Scientist: Which surface does this antibody Fv cover on its target, a dinitrogenase iron-molybdenum cofactor biosynthesis protein?

The target is: MKIAFATEENKGIESMLAYHFGRCPYYVFVDVRGTEVKSTETKENPFFNSHEPGVAPKFIANEKAEIIIAGGMGPRAIEWFKNLGVKAITTRPRKIKDILQDYFDGNL

The starting antibody is: VH: EVQLVQSGAEVKKPGSSVKVSCKASGYNIKSQSLHWVRQAPGQSLEWIGYIMPSLGNLDYNQKFKNRATLTVDNPTNTAYMELSSLRSEDTAFYYCVNSPFGLYYWGQGTLVTVSS VL: DIQLTQSPSTLSASVGDRVTITCRASESVRGIFNNALTWFQQKPGKAPKLLMYAASNLASGVPSRFSGSGSGTEFTLTISSLQPDDFATYYCQQYRSRPWSFGQGTKVEVK

Colleague: Mainly a strand, a helix rich in charged residues and the C-terminal tail. Every structure and binding effect here is a computational judgment about a modelled interface, not a measurement. H: and L: mark the heavy and light chains, each numbered sequentially, and target residues have no prefix.

Scientist: Take S to H at position H:54 and Y to H at L:95. The serine hydrogen-bonds to the A88 backbone, and the tyrosine's backbone to N107. Any binding benefit?

Colleague: None, the pair is a predicted liability, so the starting design remains the current lead. No reliable pose emerges to explain why.

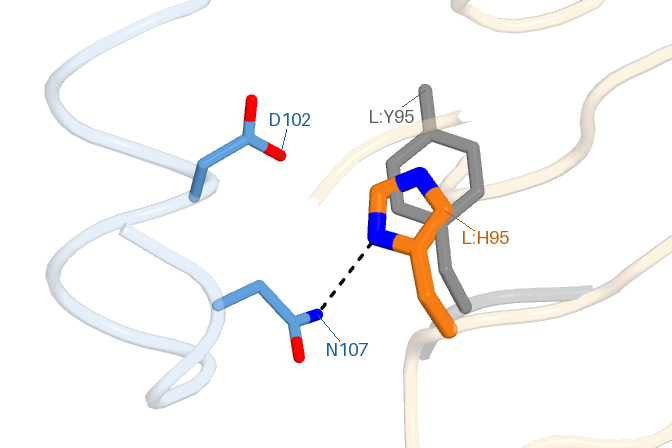
Y to H at L:95 near D102 and N107, with the old side chain gray, the new one orange and target residues blue. Only one of the repeated predictions is pictured each time, with dashes for its possible hydrogen bonds; the description keeps to bonds found in a majority of the models.

Scientist: H:S33 only grazes N107 and L108. With S to R at H:33, does the design retain less affinity?

Colleague: Yes, it is predicted to retain less. Arginine rests against both and hydrogen-bonds to the backbone from G106 to L108, but L:R98 loses its bond to N107. A long side chain may disturb how the tail sits between the chains.

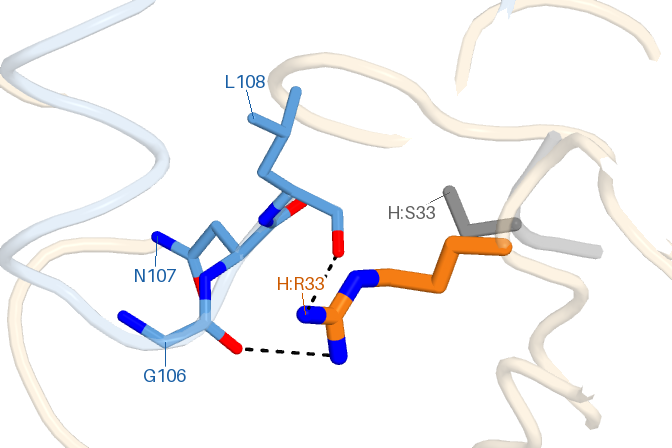
S to R at H:33, with G106, N107 and L108.

Scientist: Consider S to I at H:31 and F to Y at L:33. The serine pairs backbones with T90, while the phenylalanine lies against I13, K97, L100, Q101 and F104. Is association less stable?

Colleague: No, modelled association becomes more stable, making this the current lead. Isoleucine keeps the backbone bond and adds packing against M73, I78, A88 and T90. Tyrosine retains I13, K97 and Q101. The added nonpolar contact may help, but neither mutation is isolated.

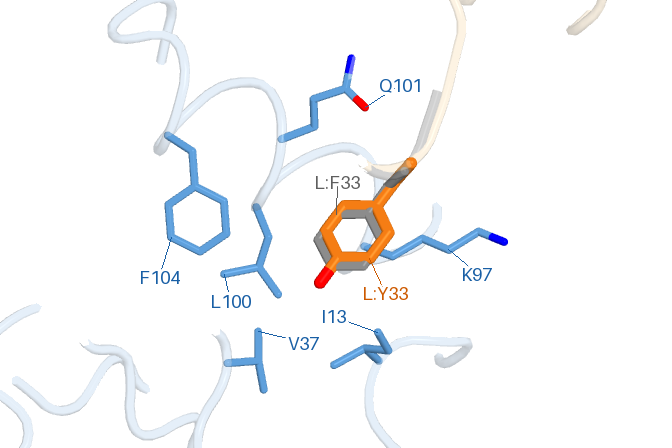
F to Y at L:33, with I13, K97, L100, Q101 and F104.

Scientist: Any benefit from I to M at H:31, which occupies that patch around I78, plus G to E at L:31, which skims Q101?

Colleague: None, they are a large predicted liability. The antibody sits differently, with methionine at T35 and E36 and glutamate against L108. Either mutation might disfavor the earlier arrangement.

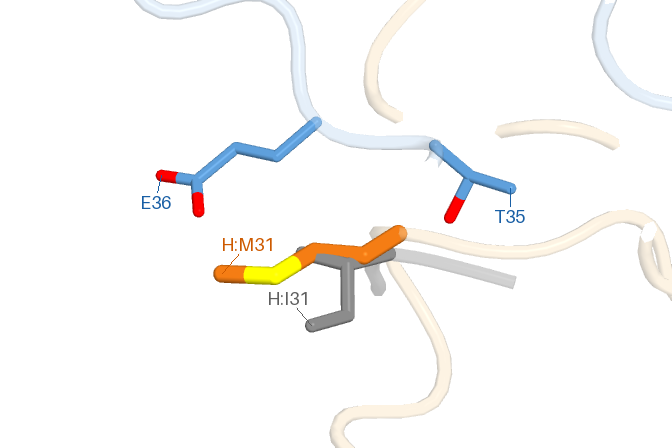
I to M at H:31 near T35 and E36, with the old binder overlaid on the new pose.

Scientist: Next are Q to R at H:32, which hydrogen-bonds to T90, and Y to R at L:33, which contacts I13, K97 and Q101. Is less affinity retained?

Colleague: Yes, far less is predicted, and no pose is trustworthy. Burying a new charge at either site could be costly.

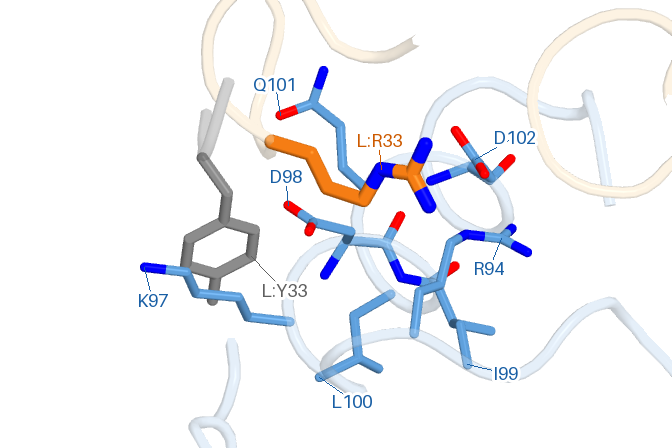
Y to R at L:33, overlaid on the earlier pose near K97, D98, L100 and Q101.

Scientist: L:Y95 bonds to N107 through its backbone. Does Y to D at L:95 destabilize association?

Colleague: Yes, computed association is less stable. The backbone bond survives, but aspartate sits near the negative D102, so repulsion probably contributes.

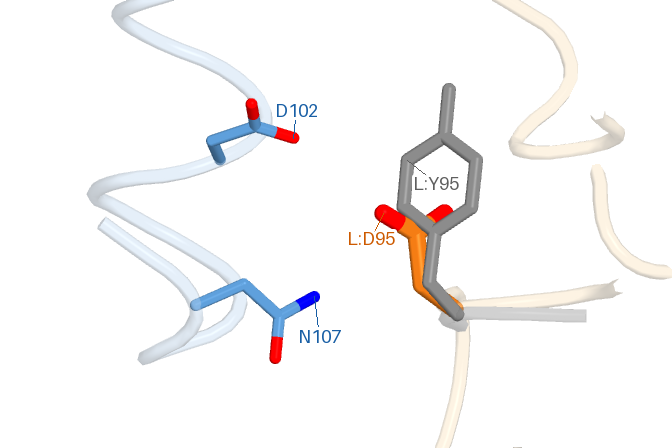
Y to D at L:95, with D102 and N107.

Scientist: What about S to Q at H:33 and F to N at H:101? The serine brushes the tail, and in the current lead the ring meets D102 and N107. Any benefit?

Colleague: None, predicted binding suffers. Glutamine bonds to the G106 and L108 backbones, and H:N101 to R92 and D102, yet H:Y50 loses its G106 bond. The new polar contacts may not repay the cost of shedding water and rearranging neighbors.

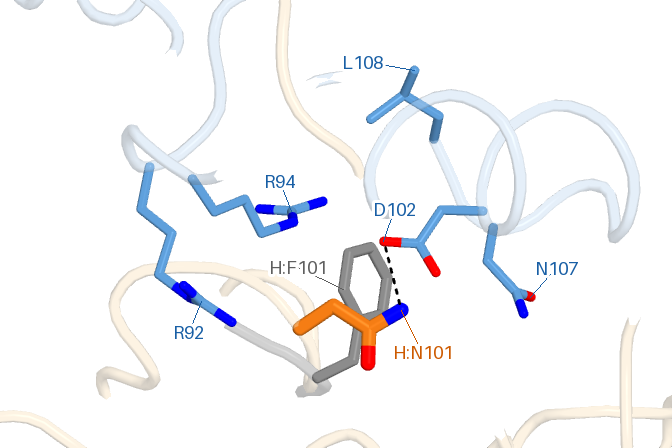
F to N at H:101, with R92, R94, D102 and N107.

Scientist: H:Y50 makes that bond to the G106 backbone. Does Y to F at H:50 leave less affinity?

Colleague: No, predicted affinity is about the same, and the current lead keeps tyrosine. Phenylalanine lacks the hydroxyl and hardly reaches G106 or L108, suggesting the bond contributes little.

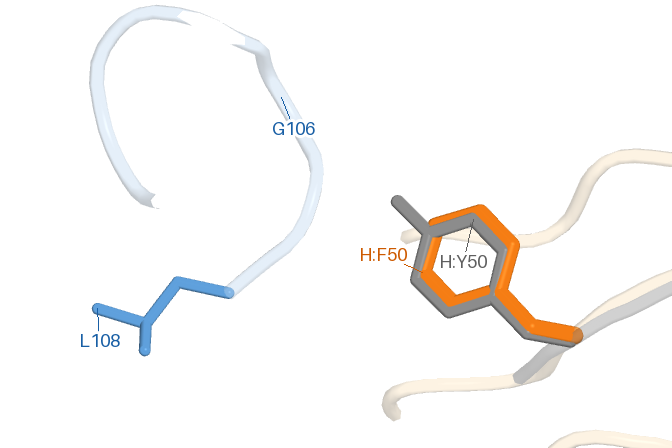
Y to F at H:50, with G106 and L108.

Scientist: Now I to S at H:31, Q to F at H:32 and A to G at L:59. Both heavy-chain residues bond to T90, while the alanine has no consistent contact. Is association less stable?

Colleague: Yes, much less in the prediction, with no dependable pose. Losing glutamine's bond to T90 is one possible cause, though the mutations can't be separated.

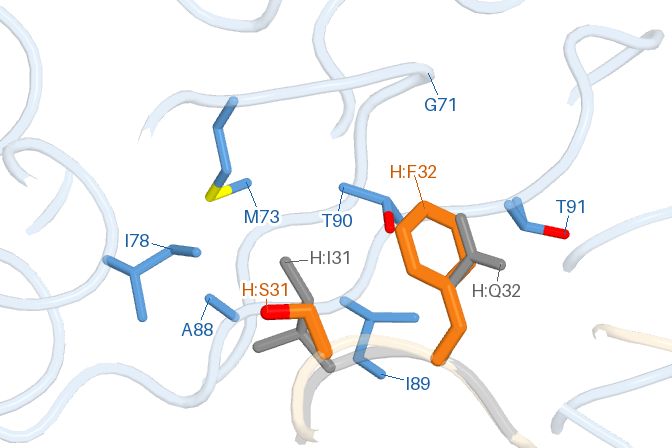
I to S at H:31 and Q to F at H:32, overlaid on the earlier pose near I78, A88 and T90.

Scientist: H:L55 leans on I89, and L:W100 both presses against and hydrogen-bonds to N107. Any benefit from L to G at H:55 with W to M at L:100?

Colleague: None, that's a predicted liability. Glycine just grazes K87, and methionine contacts N107 without the bond. Uncovering the hydrophobic I89 may be part of the cost.

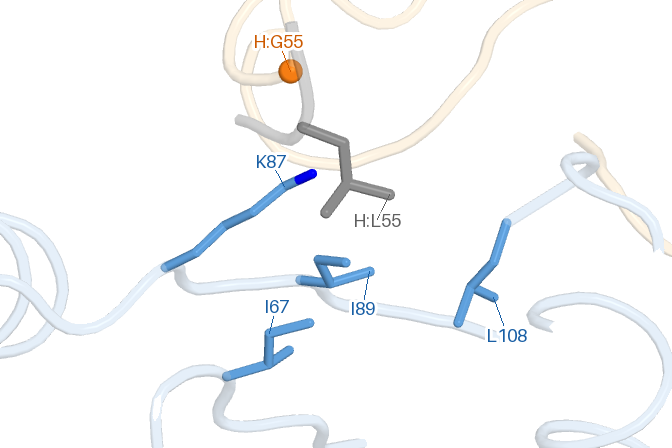
L to G at H:55, with I67, K87, I89 and L108.

Scientist: Take I to S at H:31, beside I78 and T90, with Y to D at L:33, beside I13, K97 and Q101. Does that retain less affinity?

Colleague: No, computed affinity is about equal, and the current lead stays. However, the pose changes: serine meets T35 and E36, and aspartate forms a salt bridge with K87. The tie therefore says little about the original site.

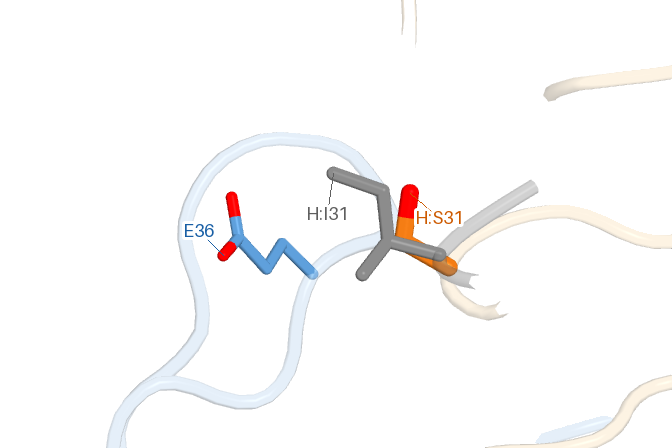
I to S at H:31 near E36, with the old binder overlaid on the new pose.

Scientist: Next come S to M at H:33, N to T at L:34 and R to K at L:96. The serine skims the tail, the asparagine bonds to D98 and Q101, and the arginine pairs with D105. Is association destabilized?

Colleague: Yes, greatly, as modelled. Lysine keeps the salt bridge, but threonine loses the hydrogen bonds. Methionine lies against N107 and L108, while H:Y50 releases G106. A looser hold on the helix and crowding at the tail could both matter.

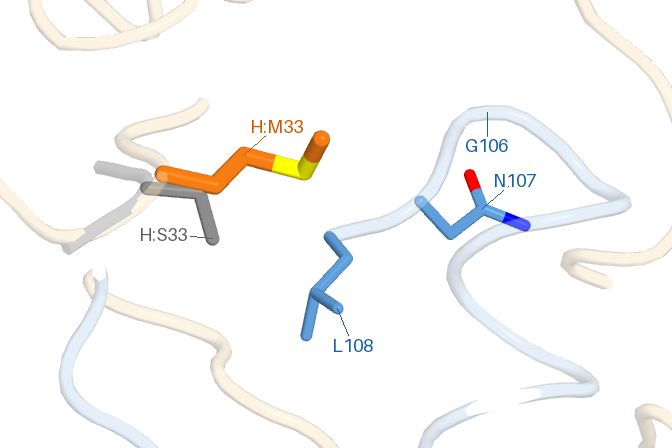
S to M at H:33, with G106, N107 and L108.

Scientist: Any benefit from Y to R at L:33 alone, replacing the ring against I13, K97 and Q101?

Colleague: None, it's a large predicted liability by itself, and no convincing pose appears. Arginine presumably sacrifices ring packing while bringing positive charge toward K97.

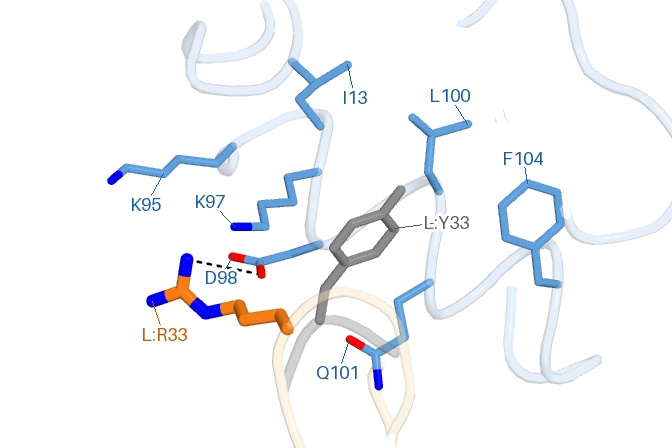
Y to R at L:33, with I13, K97, Q101 and F104.

Scientist: L:N34 hydrogen-bonds to D98 and Q101. With N to H at L:34, is less affinity retained?

Colleague: No, the design is predicted to hold more and becomes the current lead. Histidine keeps those bonds, packs against both residues and also bonds to D102. Its polar ring seems to span this helix face better. Elsewhere, H:P100 gains a backbone bond to T91, and H:F101 meets R92.

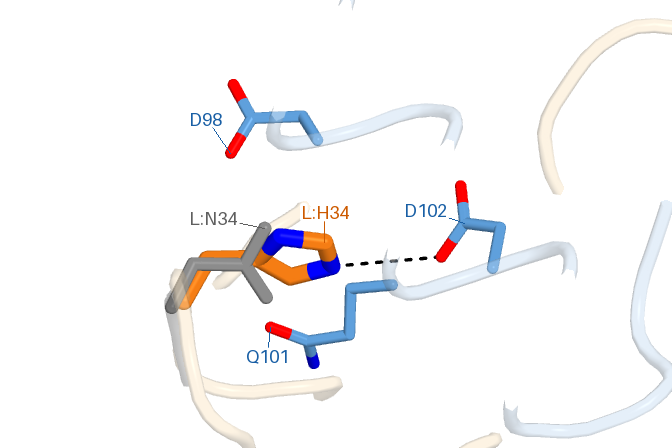
N to H at L:34, with D98, Q101 and D102.

Scientist: Now I to S at H:31, which contacts I78, A88 and T90, with Y to D at L:95, whose backbone bonds to N107. Is association less stable?

Colleague: Yes, predicted stability falls. Serine trades packing for another bond to T90, aspartate again approaches D102, and L:H34 loses its D102 bond. Aspartate is the likelier culprit, since it also hurts alone.

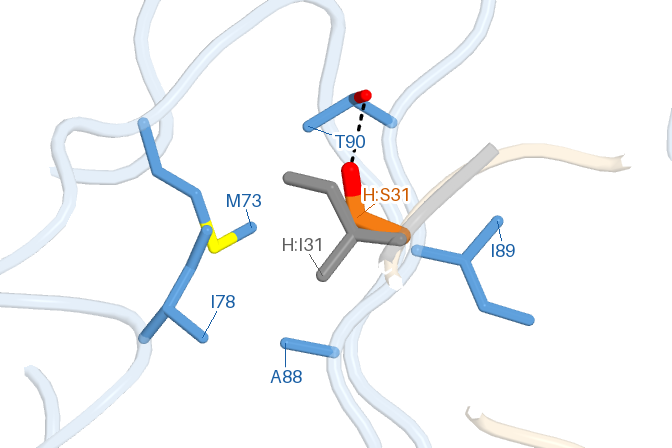
I to S at H:31, with I78, A88 and T90.

Scientist: H:S99 has no regular partner, and H:F101 now rests on R92 and R94. Any benefit from S to R at H:99 plus F to G at H:101?

Colleague: No predicted benefit and no harm, so neither is kept. Arginine forms a salt bridge with D102, and glycine's backbone bonds to T91 and R92. Contacts lost at H:P100, H:Y104 and L:W100 may offset those gains.

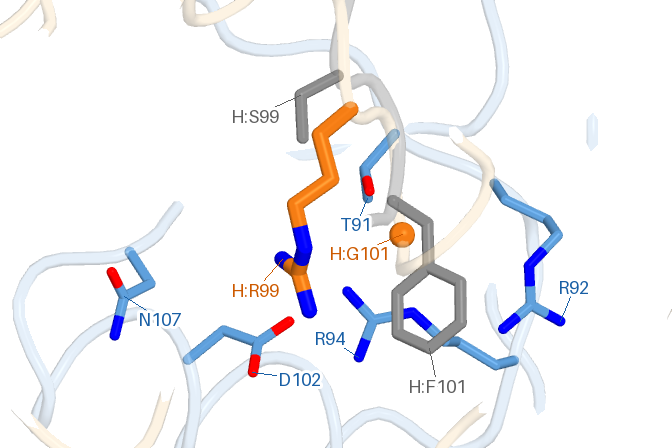
F to G at H:101 and S to R at H:99, with T91, R92, R94 and D102.

Scientist: Consider I to S at H:31, F to G at H:101 and W to V at L:100. Isoleucine touches I78, A88 and T90, phenylalanine R92 and R94, and tryptophan N107. Does less affinity remain?

Colleague: No, predicted affinity rises, and this becomes the current lead. Serine adds a bond to T90, while glycine and valine make little contact. L:Y53 gains a bond to R92, and L:R96 settles against D105. Smaller side chains may let their neighbors fit better, but no single mutation earns the credit.

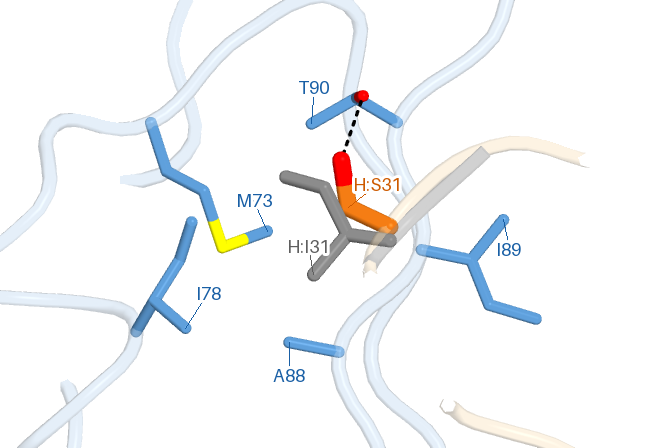
I to S at H:31, with M73, I78, A88 and T90.

Scientist: Take Y to F at L:33, A to K at L:36 and Y to F at L:95. L:Y33 contacts I13, K97 and Q101, the alanine grazes Q101, and L:Y95 meets D102 and N107. Is association less stable?

Colleague: Yes, modelled association is far less stable. L:F33 keeps those contacts, and lysine forms salt bridges with D102 and D105. But L:F95 no longer rests on D102, and L:H34 loses its backbone bond to Q101. Fitting in lysine may disrupt more than its charge repays.

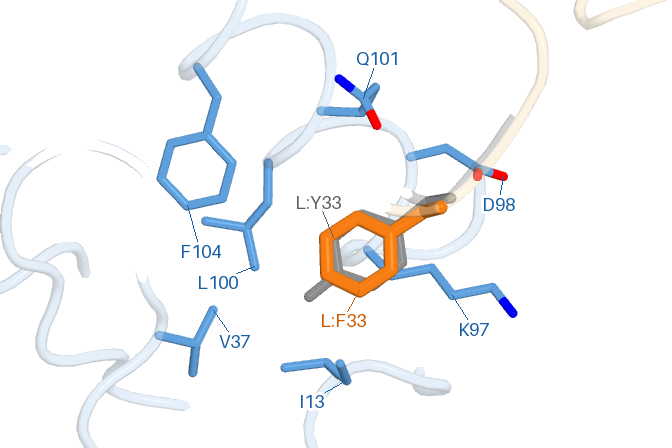
Y to F at L:33, with I13, K97 and Q101.

Scientist: Which design is best overall?

Colleague: The current lead, whose predicted binding is far better than the starting design's. It carries F to G at H:101, F to Y at L:33, N to H at L:34 and W to V at L:100, with H:31 back to serine.

Its sequence is: VH: EVQLVQSGAEVKKPGSSVKVSCKASGYNIKSQSLHWVRQAPGQSLEWIGYIMPSLGNLDYNQKFKNRATLTVDNPTNTAYMELSSLRSEDTAFYYCVNSPGGLYYWGQGTLVTVSS VL: DIQLTQSPSTLSASVGDRVTITCRASESVRGIYHNALTWFQQKPGKAPKLLMYAASNLASGVPSRFSGSGSGTEFTLTISSLQPDDFATYYCQQYRSRPVSFGQGTKVEVK

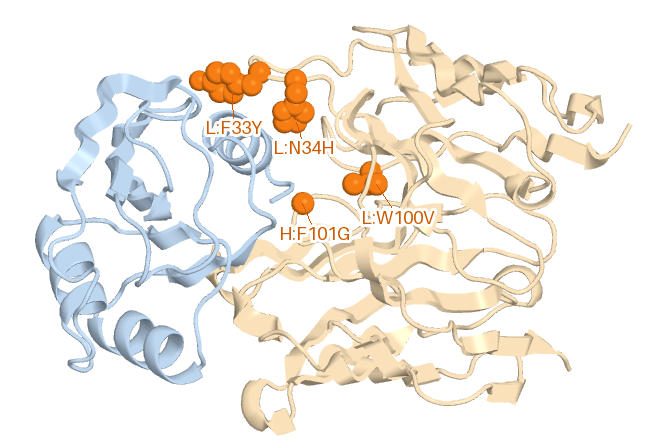
The whole final complex, with the target pale blue, the binder pale orange and side chains that differ from the start as orange spheres.

Scientist: What does this target want from a binder?

Colleague: On the helix, the predictions favor an aromatic ring at L:33 against I13, K97 and Q101, and histidine at L:34 bonding to D98, Q101 and D102. That histidine is the only gain traced to a single mutation. The favored designs also keep tyrosine at L:95 and a positive charge at L:96 for D105.

Along the strand, they pair the H:31 backbone with T90, using serine or isoleucine, and keep glutamine at H:32 and hydrophobic H:M52 and H:L55 over I89. At the tail, they keep H:33 small. Small residues at H:101 and L:100 are favored in combination with H:S31.

The predictions argue against arginine at L:33, aspartate at L:95 and long side chains at H:33. They also suggest caution with any new hydrogen bond or salt bridge that comes at the expense of neighboring contacts.